# Reshaping a nanobody around a leucine on its target

A leucine sits on a helix of the pyridoxamine 5'-phosphate oxidase N-terminal domain-containing protein from Cenarchaeum symbiosum, and our starting nanobody surrounded it with hydrophobic side chains. Every structure and outcome here was computed, not measured in a lab.

Target sequence: MEEPKPFPKQDRDEFLKKQKLLRLATTCPDGTPHVVPVWYEYANGKINIGTNTGTQKARNVKSCPRAGFCVDEGVDAPGVTAVAGSGSANVILDSNVVRNIENSILSRYPMTNTSTGEILDLTDCIIEITPDKYYSW

Starting nanobody: EVQLQESGGGLVQAGGSLRLSCAASGRINSDMSIGWFRQAPGKEREFVAEIFEDNGSTYYADSVKGRFTISRDNAKNTVYLQMNSLKPEDTAVYYCAAIDYGPGYSIYWGQGTQVTVSS

Predicted structure:
């Protein structure tokens, strides 16, 4: 059985730009993995995630500035397509930068029960991942 | 599902104090907070304060810092908003909320309690 071939860089980048839900992996101070789904944007070679400094994912990035990620679609073999990876991560706190990036993220999603204004009021940081390793299927 | 029951609203004179209570039940996860929003007539609902369930960290809107305090009584599963040095501009319907910072954030709202600050 042949191994799955990785995406060419263009197809990988297009897949990351297209998908809507990313699984974010961070490391707790005791080494415990923390994995949660997030909204995100892939732009300029970076993954941006709007959140709150009080959340576990944000606190984890502050203490261990590495993160993993996975985006995928499909459920049947060989029908699963995915891009995963890891990279350095930081927490951006500048309020103008945070607001501008969160607005860009939100433009990718239909609003449901939480308004744009409510999300912007609650979002006080961006987790910015700079990927340095990719896997694809 | 999270269920929220507010109490403690009312009429108070400027400079006075009031304490709101929010009893929370149901499923609370580590990335959730319990907090308060308020909505004055003709205005959008705005954030006031929140407390995170896992470690008790608190956050406040600039307009209430130093005057309002959010706290939690774990034995009663109740979150309080102590409002001191109240001003007429604090007049609003105050909503307790459970805030899930998952994708797109989810906010679970209480029914609201009226706070009126007379001059």
């Amino acid at each position: 059985m042949e191994e799955p071939k990785p995406f060419p860089k263009q197809d990988r980048d297009e897949f990351l730009k297209k998908q809507k839900l990313l699984r974010l992996a961070t490391t707790c101070p005791d080494g415990t993995p923390h994995v949660v789904p997030v909204w995100y944007e892939y732009a300029n070679g970076k993954i941006n995630i709007g959140t709150n400094t009080g959340t576990q994912k944000a606190r984890n990035v502050k203490s261990c500035p590495r993160a993993g990620f996975c985006v995928d679609e499909g459920v049947d073999a060989p029908g699963v397509t995915a891009v995963a990876g890891s990279g350095s991560a930081n927490v951006i706190l500048d309020s103008n930068v945070v607001r501008n990036i969160e607005n860009s993220i939100l433009s990718r999603y239909p609003m449901t029960n939480t308004s744009t204004g409510e999300i912007l009021d609650l979002t006080d940081c961006i987790i910015e991942i700079t990927p340095d390793k990719y896997y694809s299927w | 599902e999270v269920q929220l029951q507010e109490s403690g609203g009312g009429l108070v004179q400027a400079g006075g104090s009031l304490r709101l209570s929010c009893a929370a039940s149901g499923r609370i996860n580590s990335d959730m907070s319990i907090g308060w929003f308020r909505q004055a007539p003709g205005k959008e609902r705005e954030f006031v304060a929140e407390i995170f369930e896992d470690n008790g960290s608190t956050y406040y809107a600039d307009s209430v810092k130093g005057r309002f305090t959010i706290s939690r009584d774990n034995a009663k599963n109740t979150v309080y908003l102590q409002m001191n040095s109240l001003k007429p501009e604090d007049t609003a319907v105050y909503y307790c909320a459970a805030i899930d910072y998952g994708p797109g954030y989810s906010i679970y709202w209480g029914q609201g309690t009226q706070v009126t600050v007379s001059s």

Residues are numbered sequentially along each chain, without an antibody numbering scheme. The leucine, target L122, met the binder's framework residues F37 and F47 and much of its CDR3 loop. Nearby, CDR1 and CDR2 faced a polar stretch of the target from N52 to R59. Each design was made from, and compared with, the best one so far, called the reference.

## 1. F52L

Binder F52, in CDR2, lay against the target loop residues N52, G54 and T55. The predicted verdict on leucine here was a severely impaired binder. The complex could not be modelled with confidence, so the contacts offer no explanation.

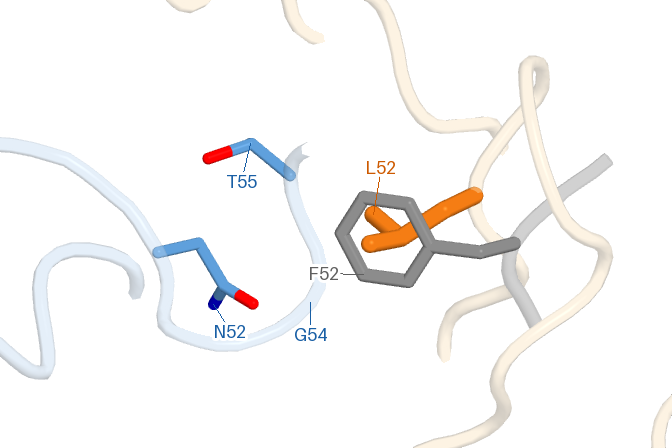
F52L beside target N52, G54 and T55, with the old side chain in gray, the new one in orange and target residues in blue. Only one of the repeated predictions is pictured each time, with dashes for its possible hydrogen bonds; the text follows the consensus of the predictions, so the two can differ.

## 2. S30G

Binder S30, in CDR1, only grazed target H34. With glycine in its place, the prediction was that binding would improve, and this design became the reference. G30 made no lasting contact with the target, so the gain was probably indirect: glycine allows backbone angles that may help the loop settle.

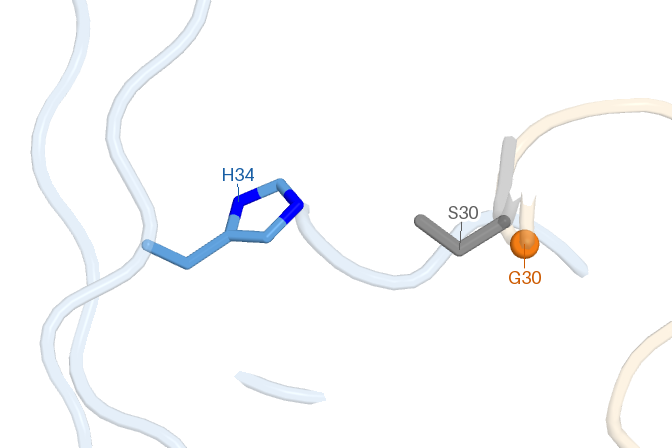
S30G near target H34.

## 3. F52Q

Polar glutamine replaced the binder ring that covered target N52, G54 and T55. When it was introduced, the predicted complex was far weaker. Q52 rested on G54 alone, suggesting that a flexible amide cannot cover this loop as a flat ring does.

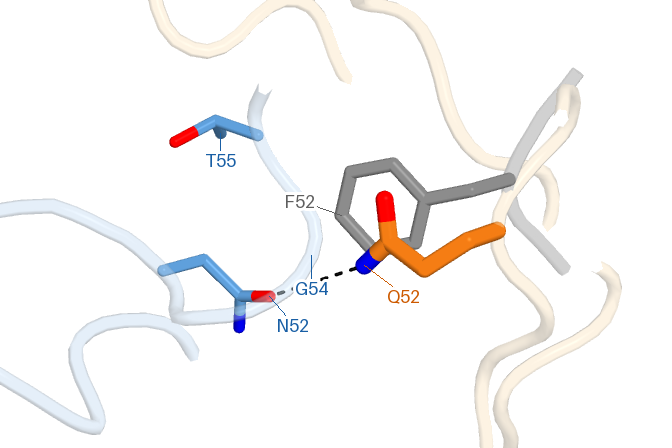
F52Q with target N52, G54 and T55.

## 4. Y101S

Binder Y101, in CDR3, nestled among target N52, T55 and L122 while its backbone hydrogen-bonded to K57. Against the reference, serine was predicted to be worse.

S101 merely brushed T55 and K57. Binder Y105 also lost its hydrogen bonds to the target backbone at G50 and T51, and binder I107 left target E118. The tyrosine may both fill space and brace the rest of CDR3.

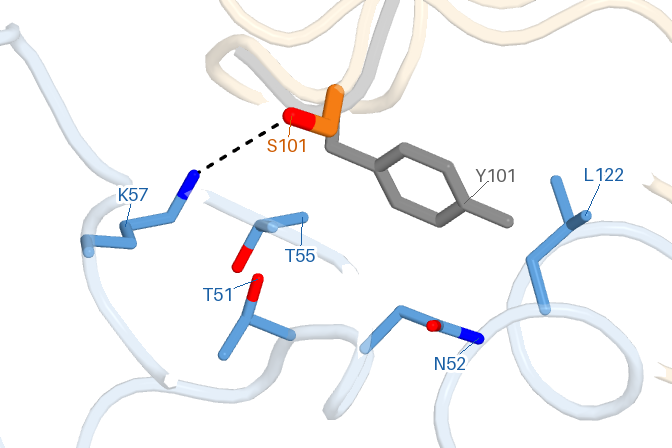
Y101S among target T51, N52, T55, K57 and L122.

## 5. Y101L

Leucine put a branched hydrophobic group where binder Y101 had met target N52, T55 and L122. The computed verdict was a much poorer binder.

L101 made only glancing contact with T51, N52 and L122. Binder Y105 and I107 found new contacts with target W39 and T114, but binder D31 lost its hydrogen bond to Q56, F47 its contact with L122, and D54 its salt bridge to R59. Hydrophobicity alone apparently could not replace the ring's shape.

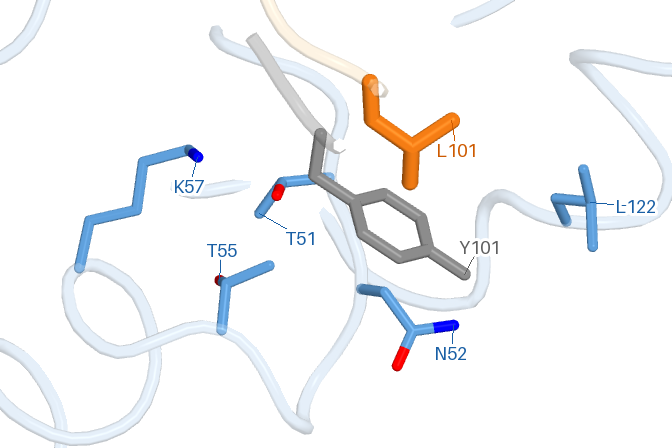
Y101L among target T51, N52, T55, K57 and L122.

## 6. F52W

Tryptophan enlarged the binder ring lying over target N52, G54 and T55. Binding would probably be about the same, according to the prediction, so the reference kept F52.

W52 covered the same residues, although framework contacts from binder F37 and F47 to target L122, and from binder R45 to target E118, disappeared. Alongside the leucine and glutamine results, this suggests that an aromatic face is what matters. Target G54 has no side chain, which lets a ring lie close to the backbone.

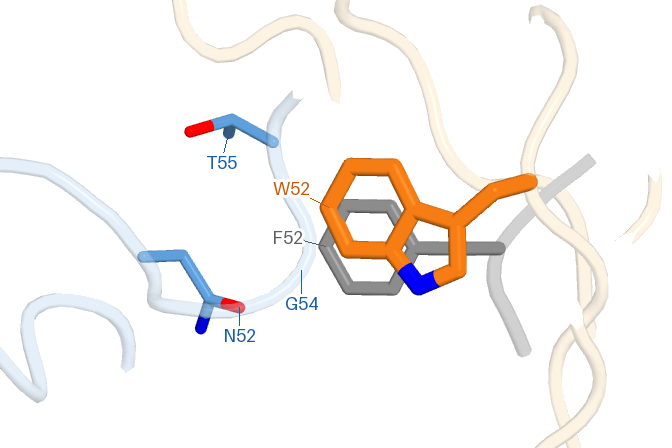
F52W with target N52, G54 and T55.

## 7. Y101T

Small, branched threonine replaced the binder tyrosine spanning target N52, T55 and L122. With this mutation, the modelled complex was much weaker.

T101 only skimmed T51, T55 and K57, and binder Y105 and I107 lost the same contacts as with serine. Short side chains seem unable to span this gap, though the contacts do not explain why threonine fared worse than serine.

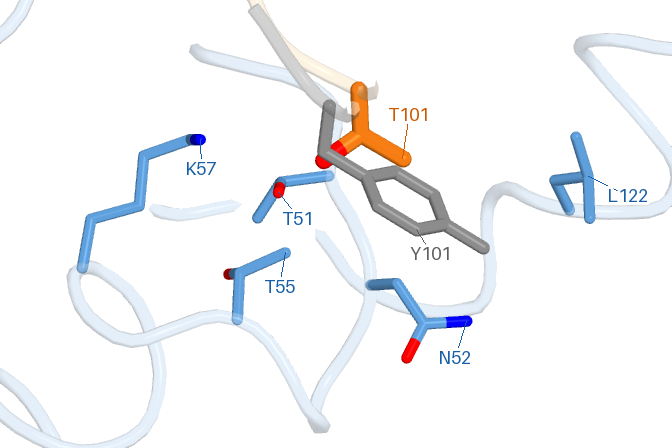
Y101T among target T51, N52, T55, K57 and L122.

## 8. D31L

Binder D31, in CDR1, touched target T55 and Q56, hydrogen-bonded to the Q56 backbone and formed a salt bridge with K57. Leucine came out worse than the reference in the prediction.

L31 lightly touched H34 and Q56, and binder Y105 lost its bond to target T51. Leucine has neither a charge to pair with lysine nor a side-chain hydrogen bond acceptor, which likely accounts for the drop.

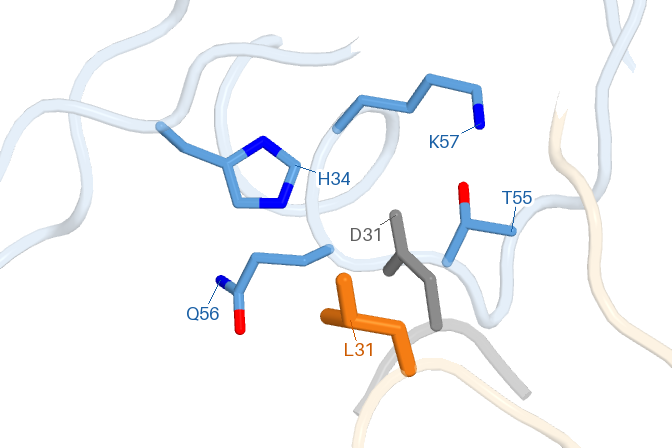
D31L near target H34, T55, Q56 and K57.

## 9. N55S

Binder N55, in CDR2, made faint contact with target G54 and R59. The predicted verdict on serine was an improved binder, and N55S joined S30G in the reference.

S55 settled against R59. In CDR1, binder G30 gained a backbone-to-backbone hydrogen bond with target Q56, while binder D31 gained bonds to target H34 and the K57 backbone. The smaller side chain may have let both loops sit more snugly.

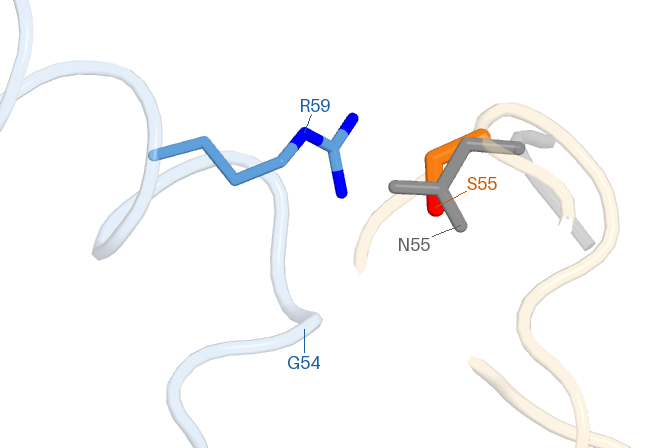
N55S beside target G54 and R59.

## 10. S106T

Binder S106, in CDR3, just reached target T114. With threonine's extra methyl group, computed binding was essentially unchanged, and the reference kept serine.

T106 remained at the fringe, where a methyl probably had little to do. Binder D31 lost its new bonds to target H34 and the K57 backbone, so those alone are unlikely to explain the gain from N55S.

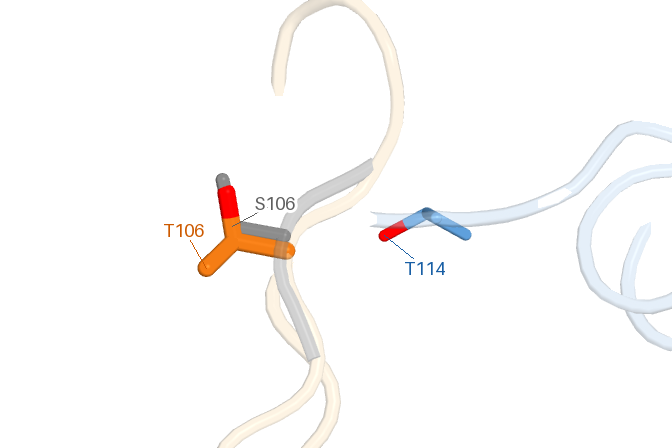
S106T next to target T114.

## 11. G104Y

Binder G104, in CDR3, lay in loose contact with target W39, T114 and I119. When tyrosine was introduced, the predicted complex was weaker.

Y104 leaned on W39 and binder D31 picked up target T55, but the CDR1 hydrogen bonds that had arrived with N55S vanished. The loop may need glycine's small size or flexibility more than it needs an added contact.

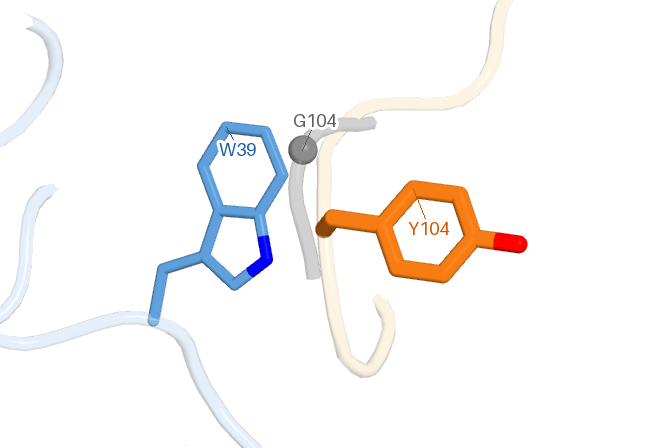
G104Y beside target W39.

## 12. G104L

Leucine put a nonaromatic side chain on the same binder glycine, near target W39, T114 and I119. Compared with the reference, predicted binding was worse.

L104 also rested on W39, with the same changes in CDR1. Two differently shaped side chains gave a similar result, supporting the idea that bulk here disturbs how the nanobody sits.

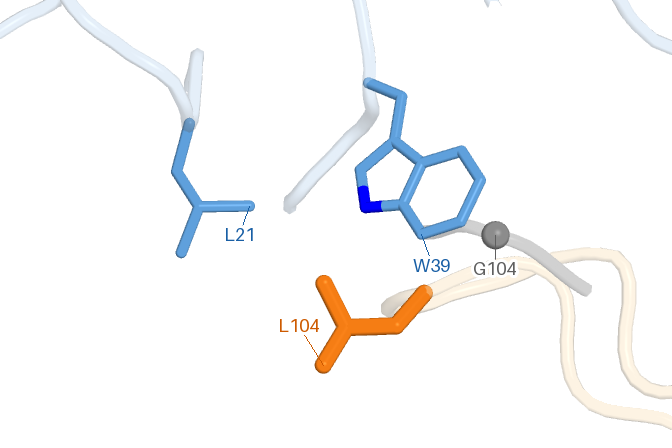
G104L near target L21 and W39.

## 13. Y101N

Asparagine placed a short amide where the binder ring had touched target N52, T55 and L122. The computed verdict was an impaired binder.

N101 kept the T55 contact and the backbone bond to K57, but no longer lay against N52 or L122. CDR1 contacts changed as they had with the G104 mutations. Like the other replacements, asparagine seemed too short to link the target's loop and helix.

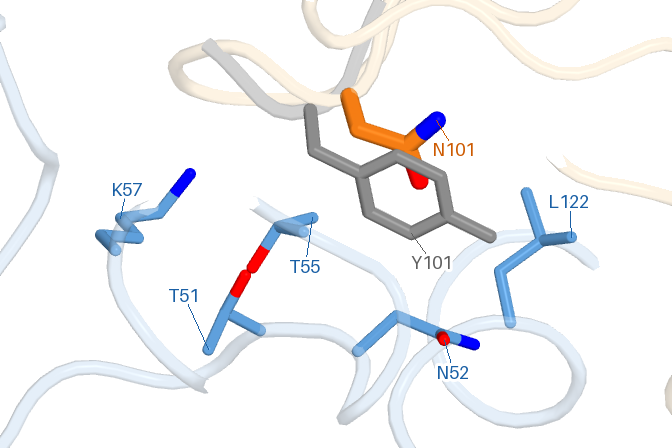
Y101N among target T51, N52, T55, K57 and L122.

## 14. Y59L

Binder Y59, in CDR2, rested on target G54 and hydrogen-bonded to T53 and the G54 backbone. Were leucine put there, the prediction indicated, binding would be compromised.

L59 only grazed N52, T53 and D124. Binder I107 gained contact with target L122, but the recently acquired CDR1 bonds were lost again. This loop likely suits tyrosine because it offers both a ring and a hydroxyl.

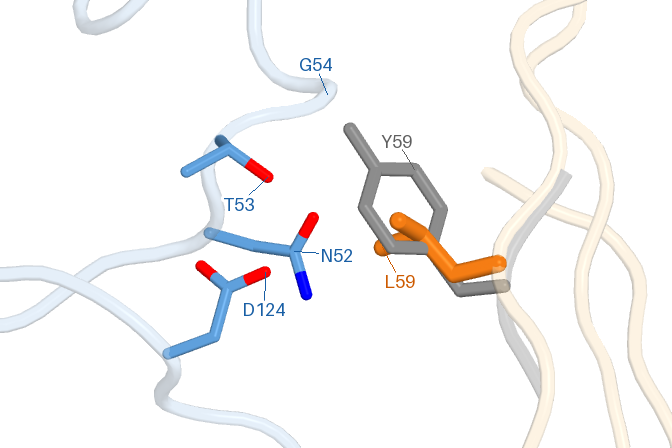
Y59L with target N52, T53, G54 and D124.

## 15. I107L

Binder I107, in CDR3, sat against target T114 and E118. When leucine was introduced, the modelled complex was about as tight, and the reference kept isoleucine. L107 contacted L122 instead, apparently an even trade.

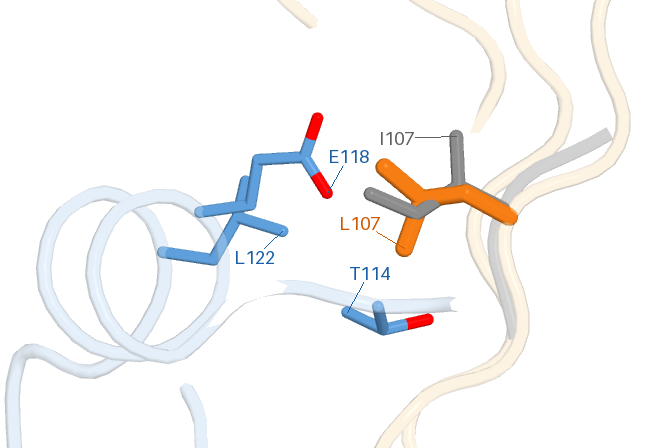
I107L near target T114, E118 and L122.

## What this target wants

The best design combined S30G and N55S and was predicted to bind far better than the starting nanobody.

Final sequence: EVQLQESGGGLVQAGGSLRLSCAASGRINGDMSIGWFRQAPGKEREFVAEIFEDSGSTYYADSVKGRFTISRDNAKNTVYLQMNSLKPEDTAVYYCAAIDYGPGYSIYWGQGTQVTVSS

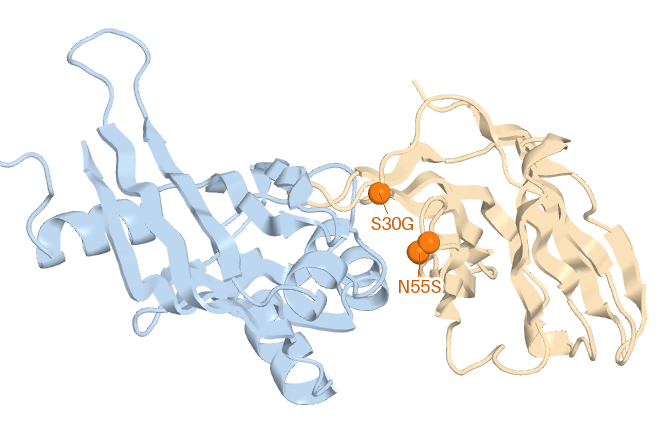
The final complex, with the target in pale blue, the binder in pale orange and the S30G and N55S changes as orange spheres.

The predictions favor aromatic binder residues along the target's N52 to T55 loop: phenylalanine or tryptophan at 52, a hydrogen-bonding tyrosine at 59, and a tyrosine at 101 that reaches across to target L122. They also favor aspartate at binder 31, facing target K57.

Other modelled contacts came from binder positions that were never mutated. F37, F47, I99 and Y105 surrounded target L122, E50 hydrogen-bonded to target N52, and P103 sat against target L21, P37, V38 and W39.

Around these anchors, the predictions favor small binder residues: glycine at 30 and 104, and serine at 55. Conservative swaps at 106 and 107 made little computed difference. The changes they argue against are replacing the rings at 52, 59 or 101 with nonaromatic side chains, making 31 hydrophobic, and adding bulk at 104.